Antibody variants against a DUF3240 domain-containing protein

The target was a DUF3240 domain-containing protein, or possibly one domain of it: MAMHVVLIVEVEGLKSKEAFEKHLKKEGFMPILDEEFAYEGDTSTHLFSTRAFILEVTEKGLKKSGFNACKIMFQVGENPMEAYLYNLEKDIFEEVKL

The starting design was an antibody Fv: VH: QVQLVQSGAEVKKPGSSVKVSCKASGGTFLLSKISWVRQAPGQGLEYLGWILPGLDKTKYNEKFKGRVTITADKSTSTAYMELSSLRSEDTAVYYCARYPLGSRKYHSQEYWGQGTMVTVSS VL: DVVMTQSPLSLPVTLGQPASISCRSSQSLVDSDGNTYLYWFQQRPGQSPRRLIYKASERISGVPDRFSGSGSGTDFTLKISRVEAEDVGVYYCMQAIQRIRTFGQGTKLEIK

The two are predicted to dock like this:
């Protein structure tokens, strides 16, 4: 059964919102009306794979634009919400406490 | 069902502070934008600011610079708006409004609390 | 700040007749995404405001089709094709192109 995904992105220093959002749209994440940097989509796979996909898509979109800092929060279906902070030194998203 | 219930009316003296609560039920609190809007008697609507509780992200109307603080308590799904250094001009009904993210589930709806009358008088 | 100017501020209307409310913004409300960030709200007497129209012309679910929004850029109109008694109240336009929204002054619709 497909699960609904809501993704919220807190970003600083984004050089091209257009490039970032173009990548997200290409990967199935559409902007939510009235909230800048909020997106929604669907997944037909389990939580682990969906999490990896969200992190990969977001990172790639950020790098297509350029950015200084990023924190994200998302919910996959009815699973607990998760938050990640991008570690620029390690070049990876790391889970943070909600 | 998405619902917002605000705290009761308050009468305050000039120079004091007021803290209005807004308890949300239904939907996911952390994925909702909670806005605060006020309306002076016989007047229009004025936007104070908002919080996105999941990221603890806030934005404030610069008109109220330094006087408005918006917070959220995730464990009780309650947002708060505190207005300090009260003046008689701050007499108004204060509304919270909730925009739950997820247009497919909530159909771009925005839900409003019942309003909280704050009266500032000597 | 984007200034929102409504006209008229008072609108007495005969029951069953059309009503038209204008809203003008001090700058364009069309964003680079092509969407128009203009909203209409209704506040019935003694009630909280509610959202009627988003994107200048899209009705919120449950809003009767006698309400329609139009316009682009800086000039917008809310129309009620046949005013009913339940439509009495104050109507506000609001811009959402900025992080902090601003409202028009409001238009009080009354039945003559």
């Amino acid at each position: 059964m497909a699960m609904h995904v809501v993704l919220i992105v807190e970003v600083e220093g984004l050089k091209s919102k257009e490039a970032f959002e173009k990548h997200l749209k290409k990967e199935g994440f559409m902007p939510i009306l009235d909230e800048e940097f909020a997106y929604e989509g669907d997944t037909s796979t389990h939580l682990f794979s969906t999490r990896a996909f969200i992190l990969e898509v977001t990172e790639k979109g950020l790098k297509k634009s350029g950015f200084n800092a990023c924190k994200i929060m998302f919910q996959v279906g009815e699973n607990p919400m998760e938050a990640y902070l991008y570690n620029l030194e390690k070049d990876i998203f790391e889970e943070v406490k909600l | 069902q998405v619902q917002l219930v605000q705290s009761g009316a308050e009468v305050k003296k000039p120079g004091s502070s007021v803290k209005v609560s807004c308890k949300a039920s239904g939907g996911t609190f952390l994925l909702s934008k909670i806005s605060w809007v006020r309306q002076a008697p016989g007047q229009g609507l004025e936007y104070l600011g908002w919080i996105l509780p999941g990221l603890d992200k806030t934005k404030y109307n610069e008109k109220f610079k330094g006087r408005v603080t918006i917070t959220a308590d995730k464990s009780t799904s309650t947002a708060y708006m505190e207005l300090s250094s009260l003046r008689s001009e701050d007499t108004a009904v204060y509304y919270c409004a909730r925009y739950p993210l997820g247009s497919r589930k909530y159909h771009s709806q925005e839900y409003w609390g019942q309003g909280t009358m704050v009266t500032v008088s000597s | 700040d984007v200034v929102m100017t409504q006209s008229p501020l008072s609108l007495p209307v005969t029951l069953g007749q059309p009503a038209s409310i204008s809203c003008r913004s001090s700058q364009s409300l069309v964003d680079s995404d092509g969407n128009t960030y203009l909203y209409w709200f209704q506040q019935r007497p003694g009630q909280s405001p509610r959202r009627l129209i988003y994107k200048a012309s899209e009705r919120i679910s449950g809003v009767p089709d006698r309400f329609s929004g139009s316009g682009s850029g800086t000039d917008f109109t809310l129309k009620i094709s046949r005013v009913e008694a339940e439509d009495v109240g104050v109507y506000y336009c609001m811009q959402a192109i900025q992080r902090i929204r601003t409202f028009g002054q409001g238009t009080k619709l009354e039945i003559k």

Every structure and binding outcome here was predicted, and none was measured. Numbering is sequential along each chain, with antibody residues marked heavy or light.

In the starting model, heavy L30, L31, L52, L55 and L101 covered a largely nonpolar patch around target V6, I8, I32, M73 and M81. Heavy K33 and Y99 and light Y39, Y54, K55 and R101 gathered around the target loop from L33 to E35. Heavy T28 and S103 hydrogen-bonded to target Q75 and E40, respectively, and heavy R104 formed a salt bridge with target D42.

Candidate 1 was heavy S103->V in CDR-H3, where serine had hydrogen-bonded to target E40 through both backbone and side chain. Under this mutation, predicted binding was worse than for the starting design. No reliable pose emerged. Valine lacks the hydroxyl and branches close to the backbone, which probably suited this polar site poorly.

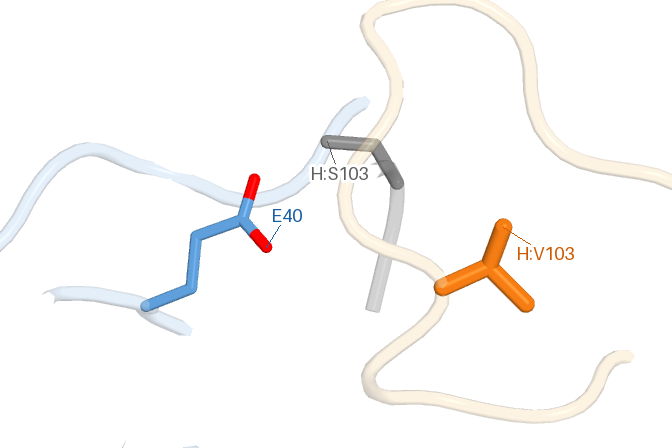
Heavy S103->V beside target E40, with the old side chain gray, the new one orange and the target's residues blue. Each close-up shows one of several predicted models, with close polar atoms joined by dashes; the text goes by what most predictions agree on, which may be fewer bonds.

Candidate 2, light R101->D, replaced a CDR-L3 arginine that had hydrogen-bonded to the backbone of target D34. If this mutation were made, binding would be expected to suffer. The complex could not be modelled with confidence, but a carboxylate facing the acidic target loop was a likely source of repulsion.

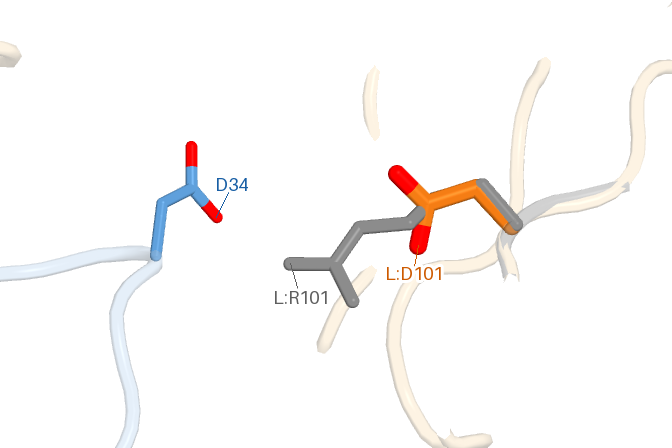
Light R101->D near target D34, with the variant laid onto the earlier pose.

Candidate 3 combined heavy L30->W in CDR-H1 with heavy G102->Y in CDR-H3. The leucine had rested on target M81, and the glycine had grazed target H4, V6, I32 and E40. According to the prediction, this variant bound worse than the running best. Its placement was uncertain, and either large ring could have crowded the interface.

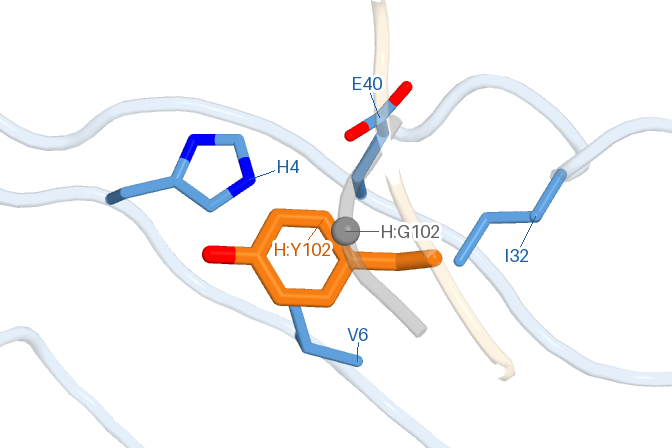
Heavy G102->Y with target H4, V6, I32 and E40.

Candidate 4 was heavy L101->W, at a CDR-H3 leucine lying against target I8, I32 and E35. With tryptophan there, computed binding was weaker. There was no dependable pose to inspect, though the indole may have been too large for the space leucine filled.

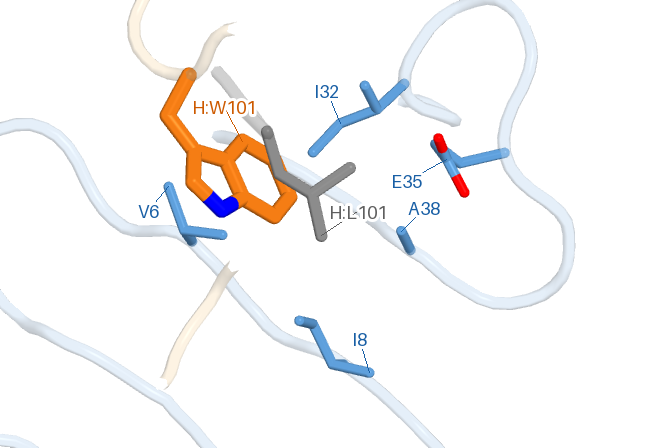
Heavy L101->W among target V6, I8, I32, E35 and A38.

Candidate 5, heavy L31->F, changed a CDR-H1 leucine that had touched target V6, I8, Q75 and M81. Were this mutation made, the model suggested, binding would be compromised. The antibody found no convincing placement. Phenylalanine is also hydrophobic, so size or shape seemed the likelier problem.

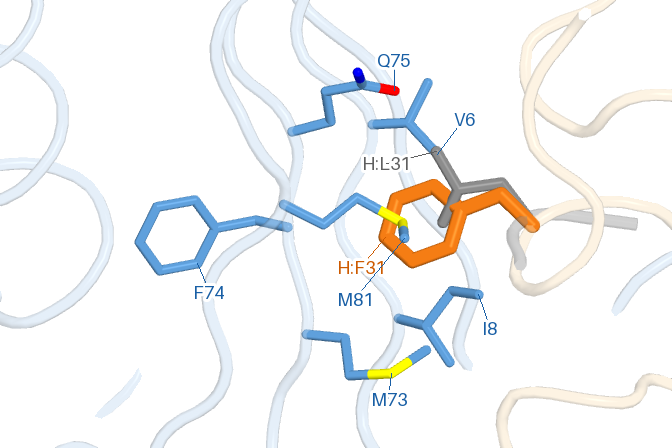
Heavy L31->F with target V6, I8, M73, Q75 and M81.

Candidate 6, heavy S103->N, returned to the serine bonded to target E40. The prediction had this variant binding better, and it replaced the starting design as the running best. Asparagine kept the backbone hydrogen bond to target E40, lay against target I32 and L33, and hydrogen-bonded to the L33 backbone. Its longer polar side chain apparently reached a loop that serine had not.

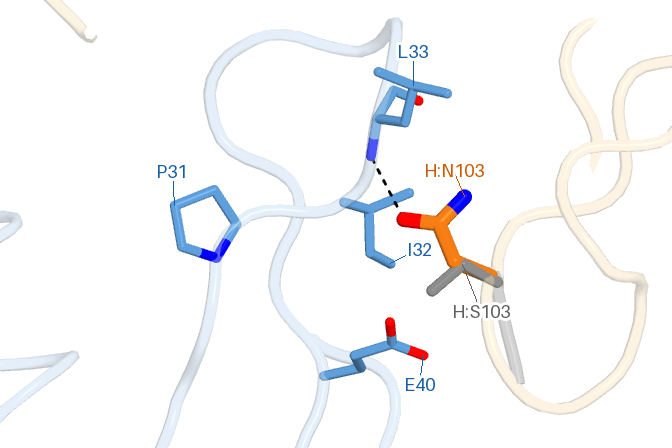
Heavy S103->N with target P31, I32, L33 and E40.

Candidate 7 paired light D33->Y with light Y37->L in CDR-L1. The aspartate had made no lasting contact, and the tyrosine had only brushed target D34. Under these mutations, predicted binding was far better, and both were carried forward. Light Y33 hydrogen-bonded to target E21 and packed against target E21, K25 and P31. Light L37 and N35 settled on target L33, which heavy Y99 no longer packed against, and heavy L31 reached target M73. The wider light-chain footprint probably helped, though neither mutation was tested alone.

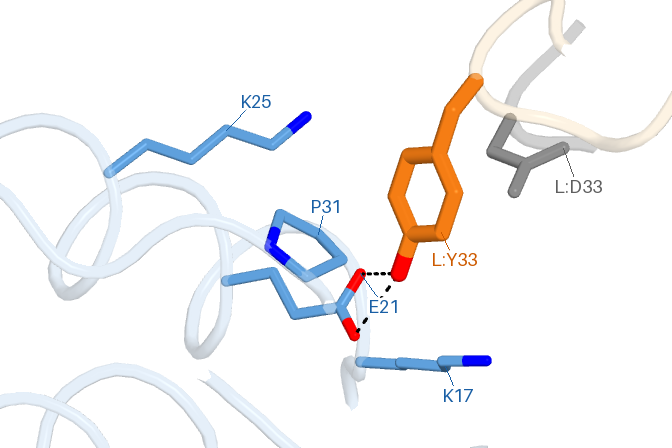
Light D33->Y with target K17, E21, K25 and P31.

Candidate 8 was heavy K33->R in CDR-H1. Lysine had hydrogen-bonded to the backbone of target D34 and formed a salt bridge with target E35. If this exchange were made, binding would be expected to improve, and the variant became the running best. Arginine kept those interactions and added a salt bridge to target D34, although heavy Y99 lost its packing there. The broad guanidinium group seemed better able to span the neighboring acids.

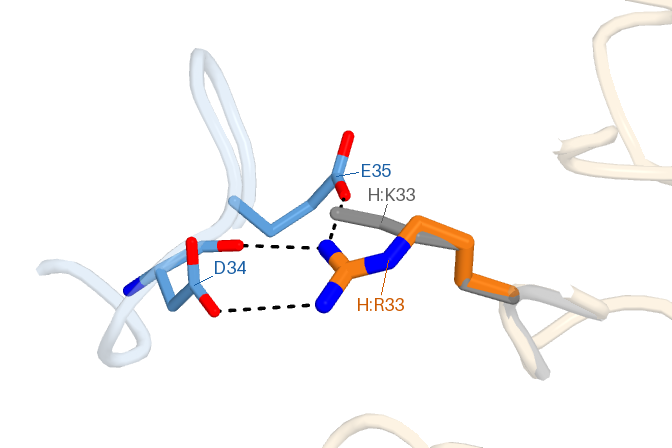
Heavy K33->R beside target D34 and E35.

Candidate 9, heavy G102->S, added a small side chain where glycine had skimmed target H4, V6, I32 and E40. According to the prediction, it bound worse than the running best. Serine hydrogen-bonded to target E40, and heavy N103 gained hydrogen bonds too, but heavy T28 lost target Q75 and M81, and heavy R33 lost the target D34 backbone. Making room for serine may have shifted the antibody.

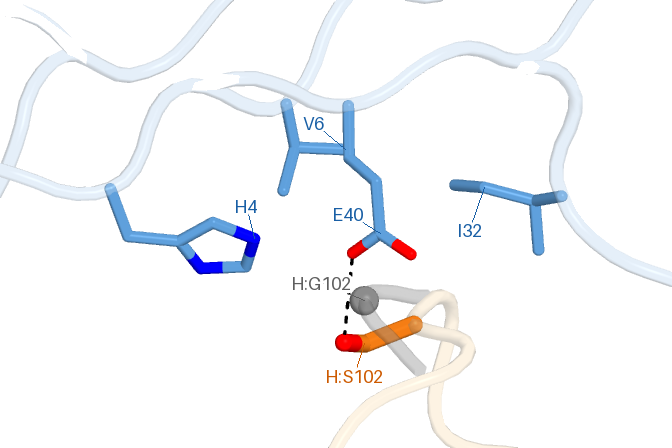
Heavy G102->S with target H4, V6, I32 and E40.

Candidate 10 joined heavy L52->F in CDR-H2 to light Y39->F in CDR-L1. The leucine had touched target I8, and the tyrosine had hydrogen-bonded to target D34. Under the pair, modelled binding was far worse. Heavy F52 contacted target I8 and M73, while light F39 lay on target L33 and D34 without a hydrogen bond. Heavy R33 and N103 lost their bonds to that loop's backbone. Extra packing apparently did not repay the polar losses, though the cost could not be assigned to either mutation.

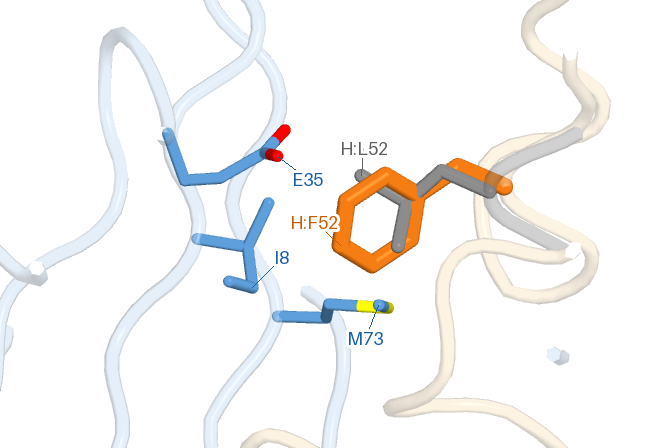
Heavy L52->F with target I8, E35 and M73.

Candidate 11, light Y39->K, changed only the tyrosine bonded to target D34. If lysine were placed there, binding would be predicted to fall sharply. It formed a salt bridge with target D34, yet heavy R33 lost that residue's backbone and heavy T28 lost target Q75 and M81. A complementary charge was seemingly no substitute for the geometry of the tyrosine.

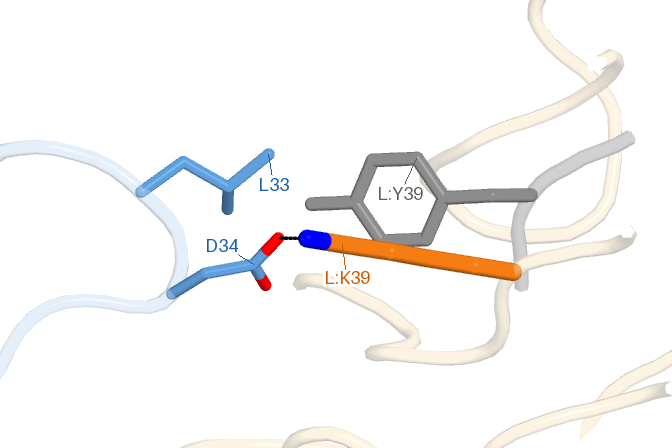
Light Y39->K beside target L33 and D34.

Candidate 12 was heavy N103->K, replacing the asparagine that engaged target I32, L33 and E40. By the prediction, this variant bound far worse than the running best. Lysine made only glancing contact with target H4 and E40, and heavy T28 and R33 again lost hydrogen bonds. Taken with valine, this suggested that the site favored a short polar side chain, even with an acid nearby.

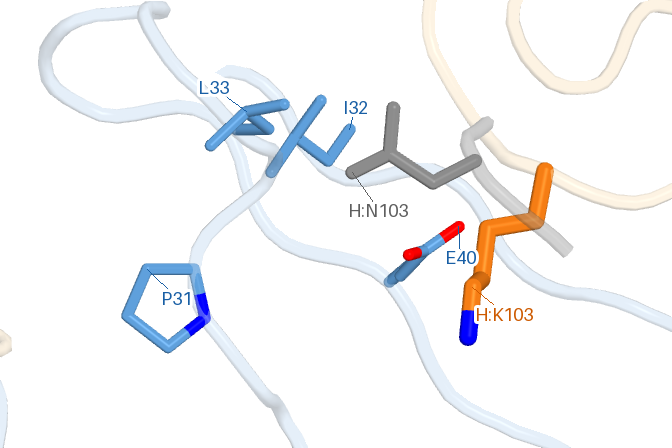
Heavy N103->K with target P31, I32, L33 and E40.

Candidate 13 combined heavy L30->F and light R101->Y. In the running best, the leucine touched target M73, M81 and L98, and the arginine formed a salt bridge with target D34. Under these mutations, computed binding was much weaker. Heavy F30 retained only target M81, and light Y101 scarcely reached target D34. Losing the positive charge was a plausible cause, in line with candidate 2, but the phenylalanine could also have contributed.

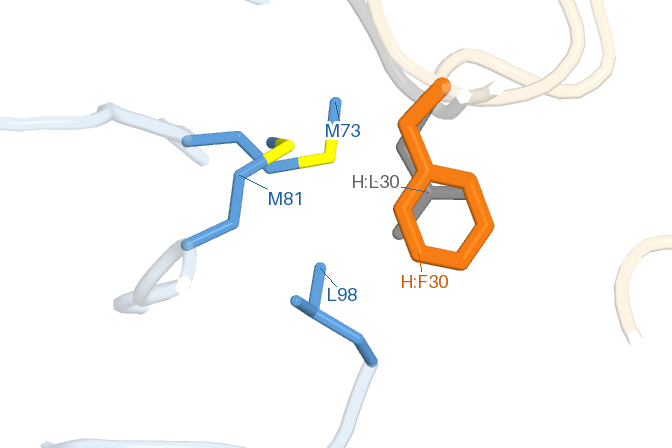
Heavy L30->F with target M73, M81 and L98.

Candidate 14 made heavy G102->Y alone, at the glycine lying lightly against target H4, V6, I32 and E40. Were it made, binding would be expected to suffer badly. Tyrosine hydrogen-bonded to target H4 through its backbone, while heavy T28 and R33 lost the same contacts as with serine. The larger side chain carried the larger penalty, suggesting little room at this point in the loop.

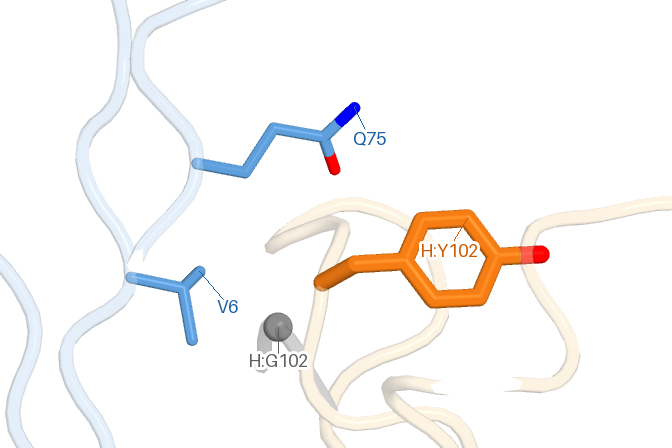
Heavy G102->Y with target V6 and Q75, the old binder laid onto the new pose.

Candidate 15, light Y39->I, put an aliphatic side chain in place of the tyrosine that hydrogen-bonded to target D34. The prediction placed its binding far below that of the running best. Isoleucine hardly met target D34, and heavy T28 lost its bond to target Q75. The substitutions at this position together pointed to a need for a hydroxyl held out on a rigid ring.

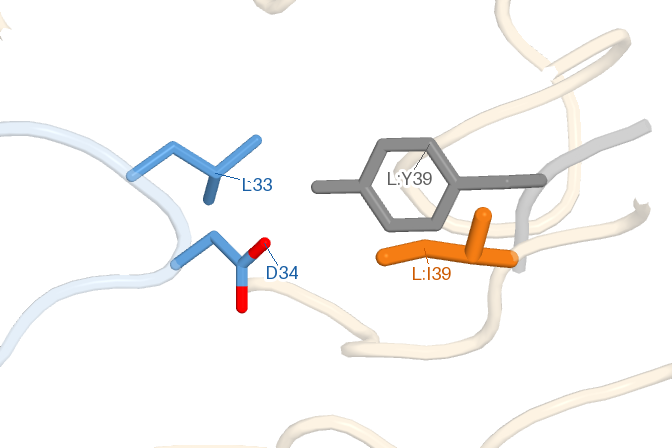
Light Y39->I beside target L33 and D34.

Candidate 16 paired heavy K105->D in CDR-H3 with light Y33->D. The lysine had touched target H4 and formed a salt bridge with target E78, and the tyrosine had engaged target E21 and P31. With both aspartates, predicted binding was far worse. Heavy D105 had no stable partner, and light D33 paired with target K25 but sat near the like charge of target E21. Either acid could have been unfavorable on this acidic surface, and their effects were not separated.

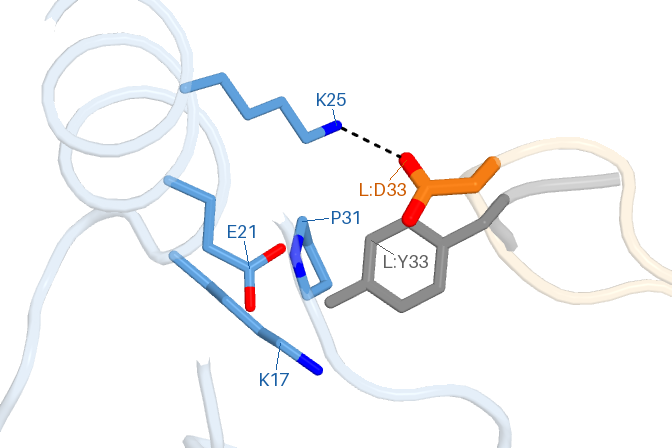
Light Y33->D with target K17, E21, K25 and P31.

Candidate 17 combined heavy L31->N with heavy L55->V in CDR-H2. The former leucine had covered target V6, I8, M73 and M81, and the latter target I8 and E10. If both were replaced this way, binding would be expected to weaken. Heavy N31 kept only target M81, and heavy V55 only target I8. Thinner coverage of the nonpolar patch was the likely cost, with each mutation's share unknown.

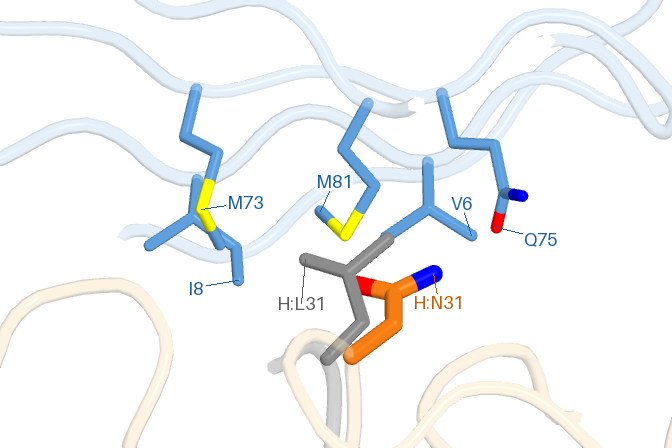
Heavy L31->N with target V6, I8, M73, Q75 and M81.

Candidate 18 was heavy L55->K, at the leucine resting on target I8 and E10. According to the prediction, this variant bound better than the running best, and it was kept. Lysine preserved that packing and added hydrogen bonds to the backbones of target V9 and E36. Its hydrocarbon stem probably stood in for leucine while its amine reached the carbonyls beyond.

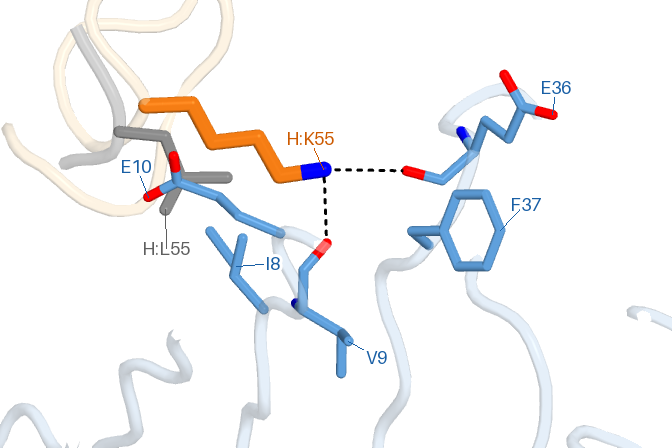
Heavy L55->K with target I8, V9, E10, E36 and F37.

The best design overall was candidate 18, carrying heavy K33->R, L55->K and S103->N with light D33->Y and Y37->L. Its interface was modelled with confidence, and its predicted binding was far better than that of the start.

Its sequence was: VH: QVQLVQSGAEVKKPGSSVKVSCKASGGTFLLSRISWVRQAPGQGLEYLGWILPGKDKTKYNEKFKGRVTITADKSTSTAYMELSSLRSEDTAVYYCARYPLGNRKYHSQEYWGQGTMVTVSS VL: DVVMTQSPLSLPVTLGQPASISCRSSQSLVDSYGNTLLYWFQQRPGQSPRRLIYKASERISGVPDRFSGSGSGTDFTLKISRVEAEDVGVYYCMQAIQRIRTFGQGTKLEIK

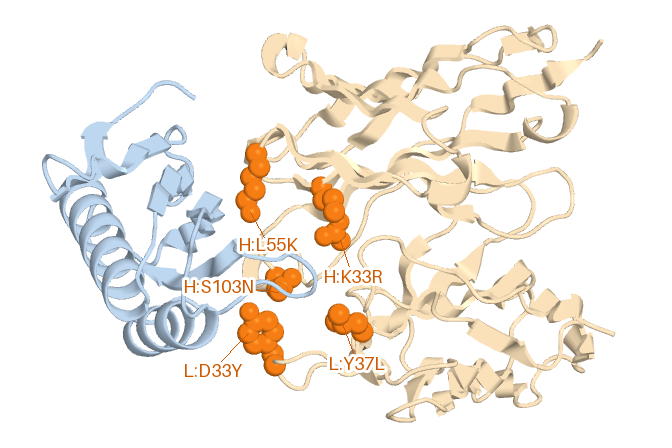
The whole final complex, with the target pale blue, the binder pale orange and the side chains that differ from the start as orange spheres.

The predictions favored a binder that held the target loop from L33 to E35 with both chains. Arginines at heavy 33 and light 101 supplied salt bridges, tyrosine at light 39 hydrogen-bonded to target D34, and asparagine at heavy 103 linked the loop to target E40. Tyrosine at light 33 and leucine at light 37, favored as a pair, added contact with target E21, P31 and L33. Over the nonpolar patch, the best design retained leucines at heavy 30, 31, 52 and 101, with lysine at heavy 55 supplying both packing and hydrogen bonds. Heavy T28 met target Q75, and heavy R104 and K105 paired with target D42 and E78.

The predictions disfavored aromatic rings at heavy 31 and 101, replacing the glycine at heavy 102 or the tyrosine at light 39, and placing acids opposite the target's acids. Positive charge helped only where it fitted, since lysine at light 39 or heavy 103 was strongly disfavored. New contacts tended to improve predicted binding when the existing hydrogen bonds to the target loop's backbone survived alongside them.